# Reading mutations in a minibinder against YjdM

The target, the bacterial protein YjdM: MSALPNCPQCNSEYTYEDGTVYICPECAHEWSANSSETDTDKLVIKDSNGNLLQDGDSITVIKDLKVKGSSSVVKVGTKVKNIRLVEGDHDIDCKITGIGPMKLKSIFVKKA

The starting binder, a helical miniprotein of 63 residues: SPEFFSSPETRRLAELIAQEAVEAKRAGRRRKLRGIINWVGTDLADQDPALARAAQRLMRERL

This is the structural model for those sequences.
């Protein structure tokens, strides 16, 4: 017996499965269809050229980037070592000499 | 649609952003797609409004 669960947000019974998630068409709520397995949903983060990035990689900045809350700018060609990949509103945590901690989007870098 | 890019660099970067969003949608990576859209409309819009507008236009056309 394989019945789809009701929406946990609005309790609609019109829910459907789309790949790995359930979707409620009434309130647009989405939740996981695969609840118990830890799939290795590894971060797949690519640089501006499509090359895969890994923790510890070195990269070169390809666009001048303003530093939030500062008059400093990370210039094109700046090399950054020992990056850490993250999931969220940016892709890369790093530290840039002379600037400090920095958050970068992978589309603004290329693998060194 | 008419070209709406301030520079070739803006066009290239807007294309890269849109490509990543389209790929995320096609791969069913809804959290990644939502993150790209949010980042374009917030942080990128603050940093480079012209690029953010170009990326949003392309995403609207392709998603």
């Amino acid at each position: 017996m394989s019945a789809l669960p009701n929406c946990p947000q609005c309790n609609s019974e019109y829910t459907y499965e789309d790949g790995t998630v359930y979707i409620c068409p009434e309130c647009a709520h989405e939740w996981s269809a695969n609840s118990s397995e830890t799939d290795t949903d590894k971060l797949v983060i690519k640089d501006s050229n499509g090359n895969l990035l890994q923790d510890g990689d070195s990269i070169t900045v390809i666009k001048d980037l303003k530093v939030k809350g500062s008059s400093s700018v990370v210039k094109v060609g700046t090399k950054v070592k020992n990056i850490r990949l993250v999931e969220g509103d940016h892709d890369i945590d790093c530290k840039i000499t002379g600037i400090g901690p920095m958050k970068l989007k992978s589309i603004f870098v290329k693998k060194a | 649609s008419p070209e709406f890019f301030s520079s070739p660099e803006t066009r290239r970067l807007a294309e890269l952003i849109a490509q990543e969003a389209v790929e995320a949608k096609r791969a069913g990576r809804r959290r990644k797609l939502r993150g790209i859209i949010n980042w374009v409309g917030t942080d990128l819009a603050d940093q480079d409004p012209a690029l953010a507008r170009a990326a949003q236009r392309l995403m609207r056309e392709r998603l």

The target site lay mostly in loops. It included hydrophobic I62, I107 and F108, lysines K63, K66, K68 and K105, polar S48 and N49, and an acidic stretch from E87 to D91.

Structures and outcomes alike were computed, with nothing measured in the laboratory. Each variant was built on and compared with the incumbent, the best design up to that point.

## 1. Q47I

Binder Q47, in helix 2, lay against target L65 and K66 and hydrogen-bonded with the K66 backbone. After Q47I, the binder showed a predicted loss in affinity. No reliable pose emerged, perhaps because isoleucine's branched, nonpolar side chain suited this polar edge poorly.

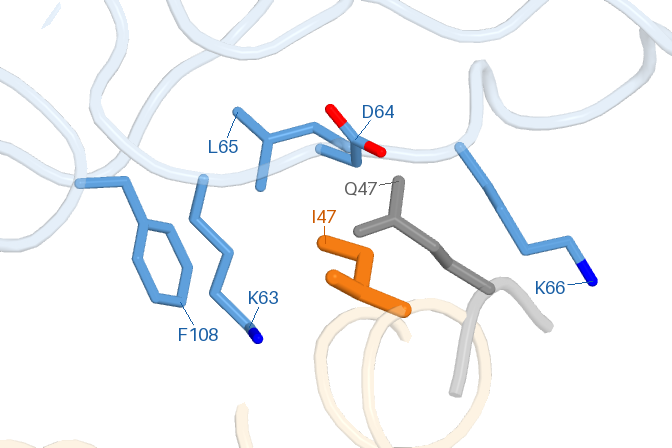
Q47I near target L65 and K66, with the old side chain gray, the new one orange and target residues blue. Dashes in these pictures mark polar contacts in a single prediction; the text goes by what most predictions agree on, which may be fewer bonds.

## 2. R31K

Binder R31, in helix 2, rested on target E87. With lysine there, predicted affinity was neither raised nor lowered. K31 kept the positive charge but made no lasting contact, suggesting that the direct contact was dispensable.

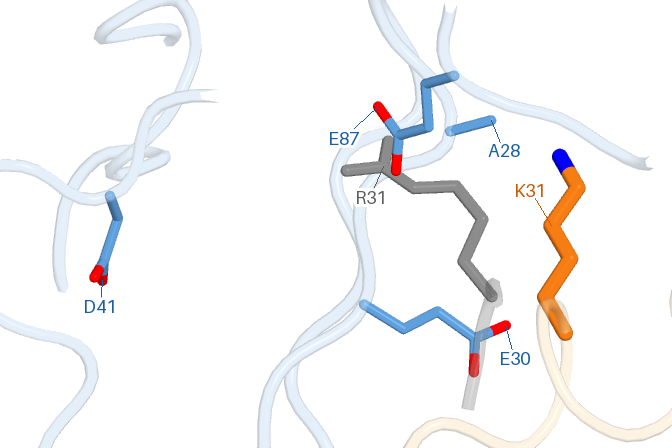
R31K with target E30, D41 and E87.

## 3. R29A

Binder R29, in a loop, only grazed target V44. The R29A variant was predicted to perform on par with the incumbent. The pose shifted and alanine made no stable contact, so the arginine had probably contributed little.

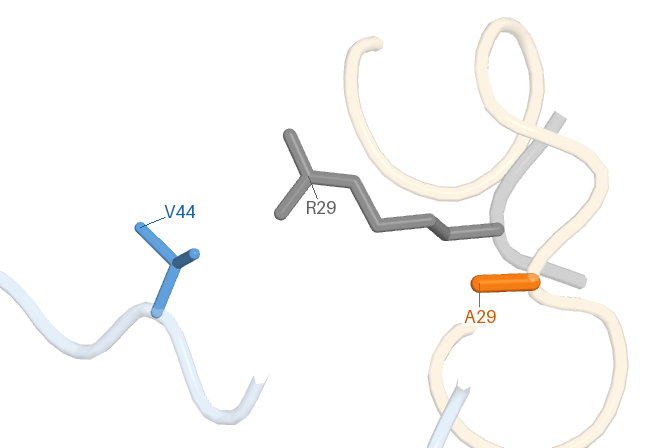
R29A beside target V44.

## 4. L13M/E20L

In binder helix 1, L13 packed against target K63 and F108, while E20 brushed I107. L13M/E20L was computed to reduce affinity. The complex could not be modelled with confidence, and the cost could have come from the flexible methionine, the lost charge or both.

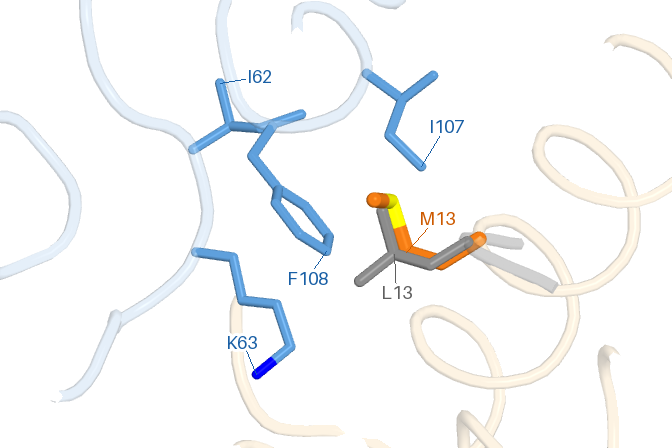
L13M with target I62, K63, I107 and F108.

## 5. R31M

This mutation returned to binder R31, beside target E87. R31M brought a large predicted loss in affinity and left no dependable pose. Since lysine had been tolerated, positive charge near this acidic patch may have mattered more than any particular contact.

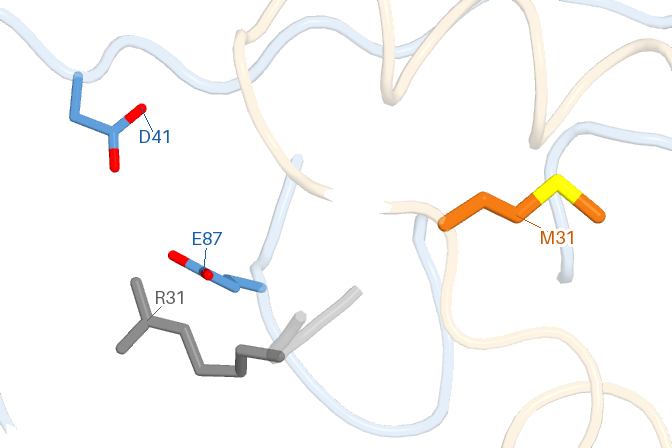
R31M laid onto the earlier pose, near target D41 and E87.

## 6. R29N/R31K

Binder R29 had skimmed target V44, and R31 had leaned on E87. Replacing both left predicted affinity about level. Neither new residue held a contact. Elsewhere, binder D43 gained a salt bridge to target K68 while binder L13 lost touch with K63, changes that may have offset each other.

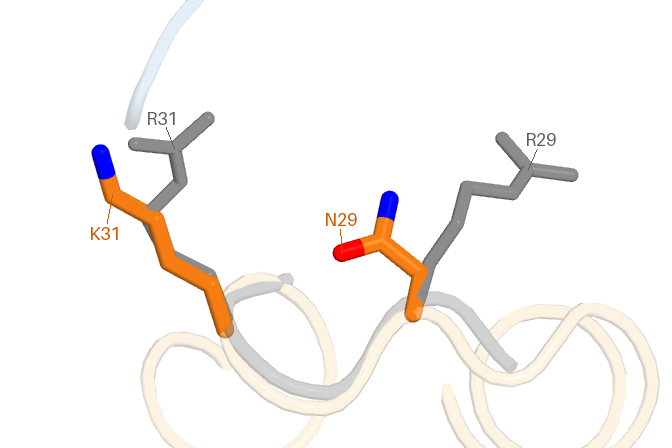
R29N/R31K, with the old binder laid onto the new pose and no target residue close enough to draw.

## 7. K32R

Binder K32, in helix 2, had no consistent partner. In the predictions, K32R performed much like the incumbent, which therefore stayed. In a shifted pose, R32 formed a salt bridge with target D91 and a hydrogen bond with S106, but repulsion from nearby K105 may have cancelled the benefit.

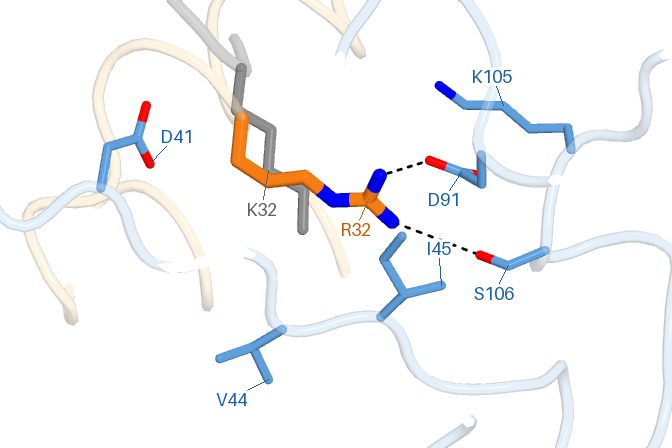
K32R with target D91, K105 and S106.

## 8. R30K/D48W

Binder R30, in helix 2, made no regular contact, whereas loop residue D48 lay against target K63 in a salt bridge. The pair was an affinity-reducing change in the model, with no trustworthy pose. Trading that bridge for a bulky ring was the likelier cause, though it was not isolated.

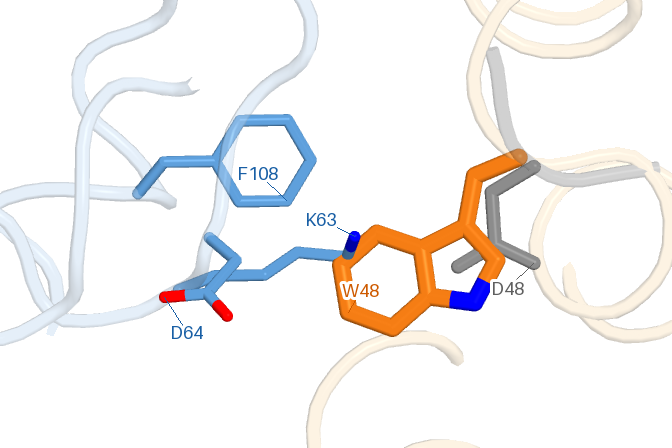
D48W laid onto the earlier pose, near target K63, D64 and F108.

## 9. R29Y/W39V

Binder R29 lightly touched target V44, while W39, in helix 2, spread across K105, I107 and F108. After R29Y/W39V, predicted affinity fell steeply and the pose became uncertain. Valine probably could not cover the surface that tryptophan had, although the tyrosine may have shared the blame.

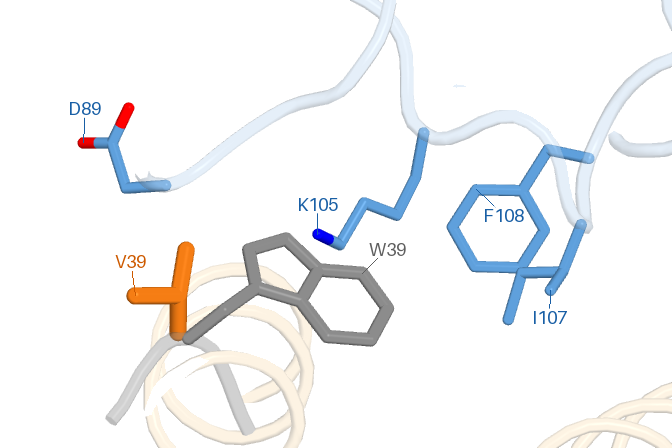
W39V laid onto the earlier pose, near target K105, I107 and F108.

## 10. D48N

Here binder D48, the salt-bridge partner of target K63, was changed alone. Predicted affinity was sharply lowered, and no convincing pose remained. Asparagine has nearly the shape of aspartate without its charge, which pointed to the charge as the essential feature.

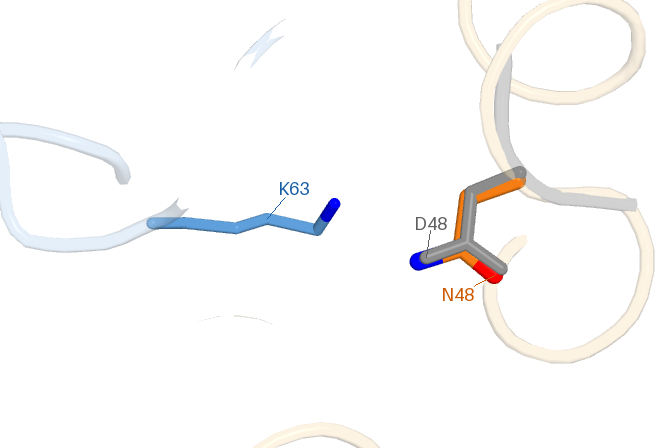
D48N laid onto the earlier pose, beside target K63.

## 11. L51Y

Binder L51, in helix 3, sat against target K63 and F108. L51Y was predicted to perform far worse than the incumbent. With no reliable pose to inspect, one plausible explanation was that the larger, hydroxyl-bearing ring did not fit.

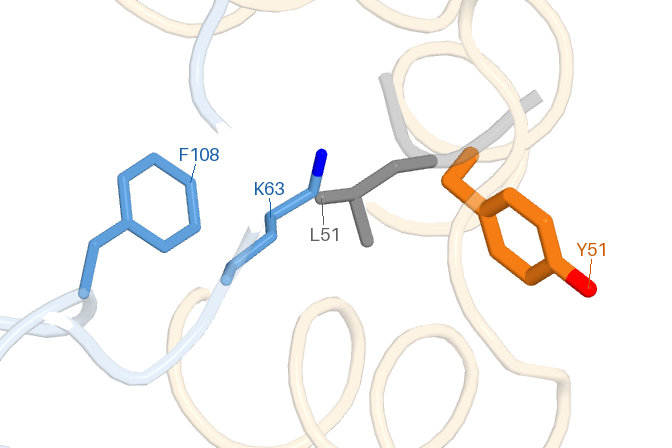
L51Y laid onto the earlier pose, near target K63 and F108.

## 12. L13F

Binder L13 also contacted target K63 and F108. L13F was computed to enhance affinity and became the incumbent. F13 kept both partners and reached I62, while the pose shifted and binder L44 left target F108. The flat ring probably covered this hydrophobic patch more fully.

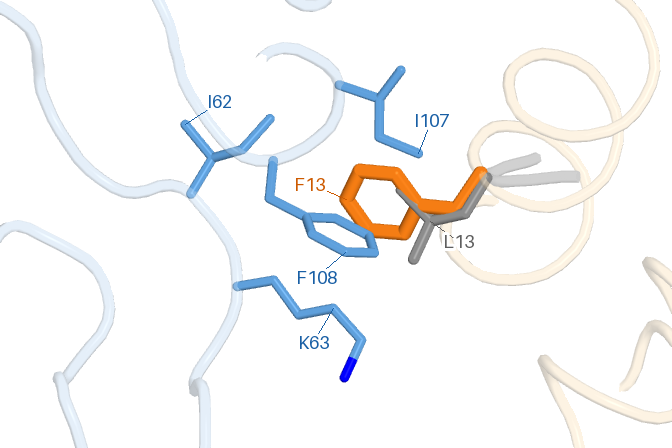
L13F with target I62, K63, I107 and F108.

## 13. F13I

Binder F13 now lay across target I62, K63 and F108. After F13I, the binder showed a large predicted loss in affinity and no credible pose. Isoleucine is hydrophobic too, so reach and shape seemed to matter beyond hydrophobicity alone.

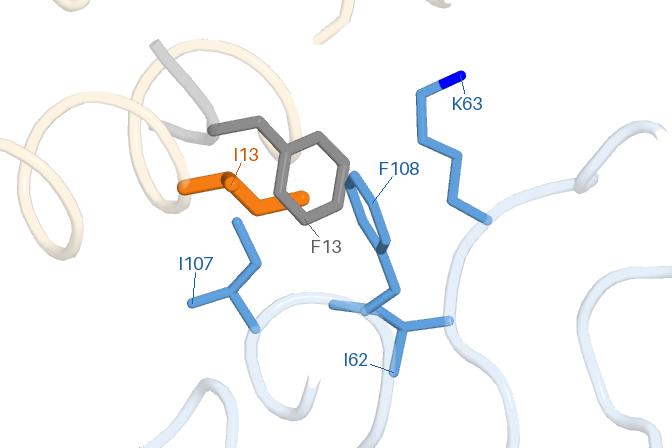
F13I with target I62, K63, I107 and F108.

## 14. R29N/Q47D

In the incumbent, binder R29 grazed target T40, and Q47 rested on L65 and K66. R29N/Q47D raised predicted affinity, and both mutations were carried forward.

N29 hydrogen-bonded to target E87 and D47 packed against K66, although binder D48 lost its packing on K63 and binder L51 its packing on F108. The new bond or an acid among the target's lysines could explain the gain. R29N had been part of a neutral pair earlier, but on a different background.

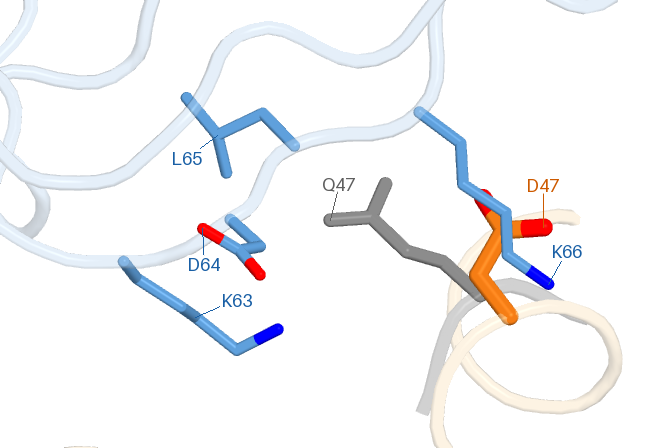
Q47D with target K63, L65 and K66.

## 15. I17L/K32L

Binder I17, in helix 1, contacted target I107, and K32 now touched G88. The double variant was predicted to perform far worse than the incumbent.

L17 reached target K105 as well as I107, and L32 stayed on G88. New contacts even appeared elsewhere, including a salt bridge from binder D47 to target K63. These did not explain the decline, though removing a positive charge beside the acidic loop may have contributed.

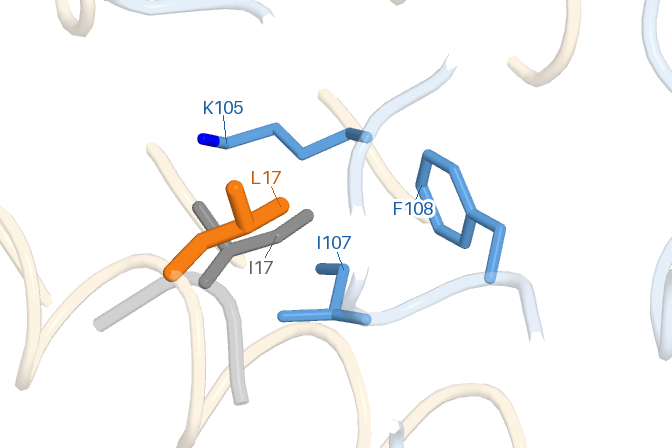
I17L with target K105, I107 and F108.

## 16. E9Y

Binder E9, in helix 1, had no steady hold on the target. E9Y was a strongly affinity-reducing change in the model. Tyrosine found no partner either, and binder L51 regained target F108, so the contacts left this loss unexplained.

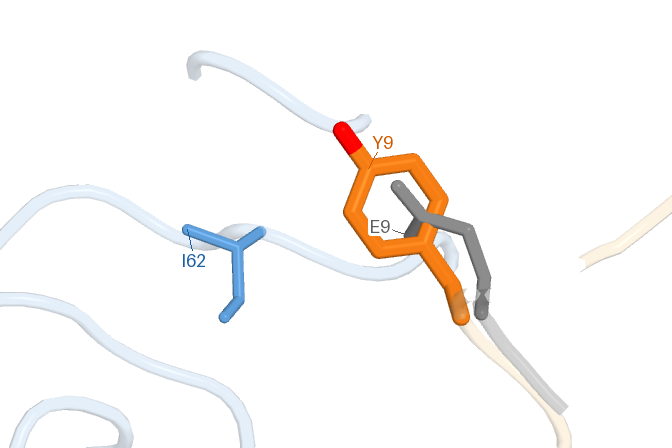
E9Y near target I62.

## 17. G35D/V40A

In binder helix 2, G35 brushed target D89 and V40 had no persistent contact. After G35D/V40A, the binder showed a large predicted gain in affinity and became the incumbent.

D35 packed against target D89 despite their like charges, while A40 stayed clear of the target. Binder R12 gained a hydrogen bond to the target S48 backbone, binder K32 met D89, and binder L51 returned to F108. Replacing glycine and valine may have steadied the helix and improved its seating, but neither mutation was tested alone.

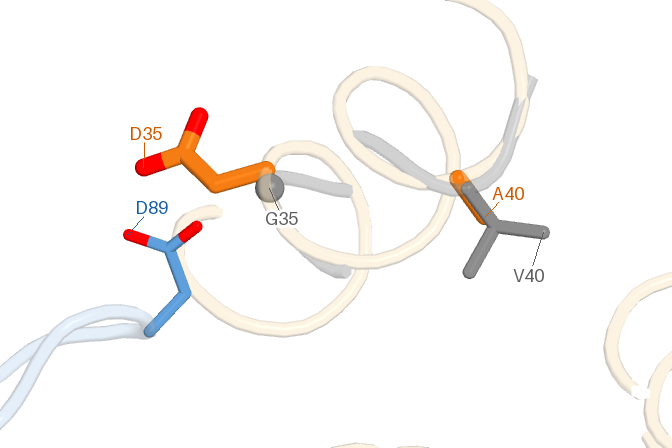
G35D/V40A with target D89.

## 18. L16I/D47H

Binder L16, in helix 1, lay on target S48 and I107, and D47 on K66. With L16I/D47H, predicted affinity dropped a long way and no secure pose was found. Either altered branching at position 16 or the loss of an acid beside the lysine could have been responsible.

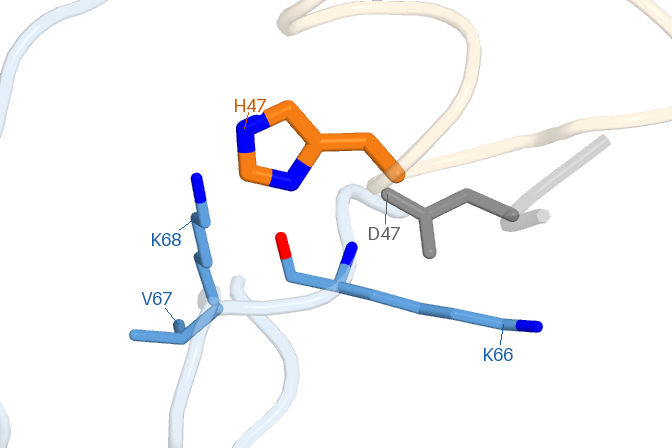
D47H with target K66, V67 and K68.

## 19. F13W/D46N

Binder F13 covered target I62, K63 and F108, while D46, in helix 2, just reached K66. The variant was predicted to perform worse than the incumbent. W13 kept K63 and F108 but lost I62, N46 still only skimmed K66, and binder R12 lost a hydrogen bond to target S48. Tryptophan may have been too large, though the lost charge could also have counted.

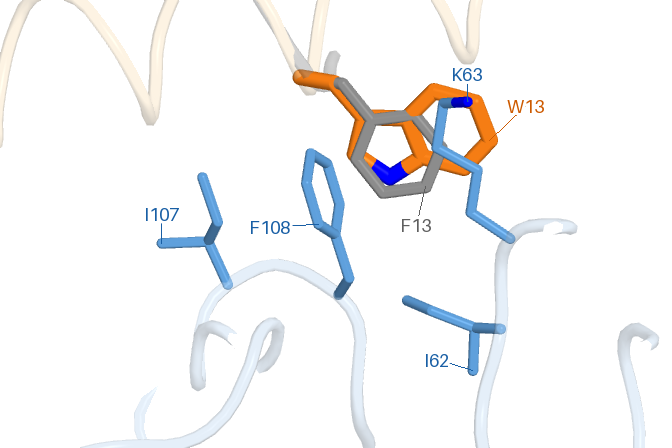
F13W with target I62, K63, I107 and F108.

## The final design

The best design carried L13F/R29N/G35D/V40A/Q47D: SPEFFSSPETRRFAELIAQEAVEAKRAGNRRKLRDIINWAGTDLADDDPALARAAQRLMRERL

Its interface was modelled with confidence, and its predicted affinity was far above that of the starting binder.

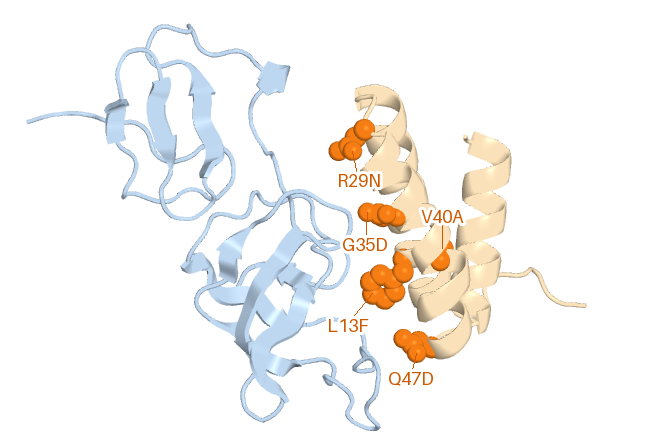
The final complex, with the target pale blue, the binder pale orange and the mutated side chains as orange spheres.

## What the predictions favored

At the centre, the predictions favored close hydrophobic packing on target I62, I107 and F108 and the adjacent lysine stems, supplied by binder F13, L16, I17, W39 and L51. Phenylalanine was the best residue tried at position 13. Isoleucine there and tyrosine at 51 fared badly, as did a pair that shrank W39.

Around that centre, they favored acids facing the target's lysines. Binder D48 against target K63 had the clearest support. In the final model, binder D43 and E20 also formed salt bridges with target K68 and K105, and binder D47 lay on K66. Variants with isoleucine or histidine at 47, or without the charge at 48, were disfavored.

At the edges, binder R12 hydrogen-bonded to target S48 and N49, and binder N29 to E87. Position 31 accepted arginine or lysine but not methionine, and D35 and A40 were favored as a pair. Every variant that put a hydrophobic residue in place of binder E9, E20, R31 or K32 did worse, though the mutations at 20 and 32 were not isolated. Overall, the predictions favored a snug hydrophobic centre with its charged rim preserved.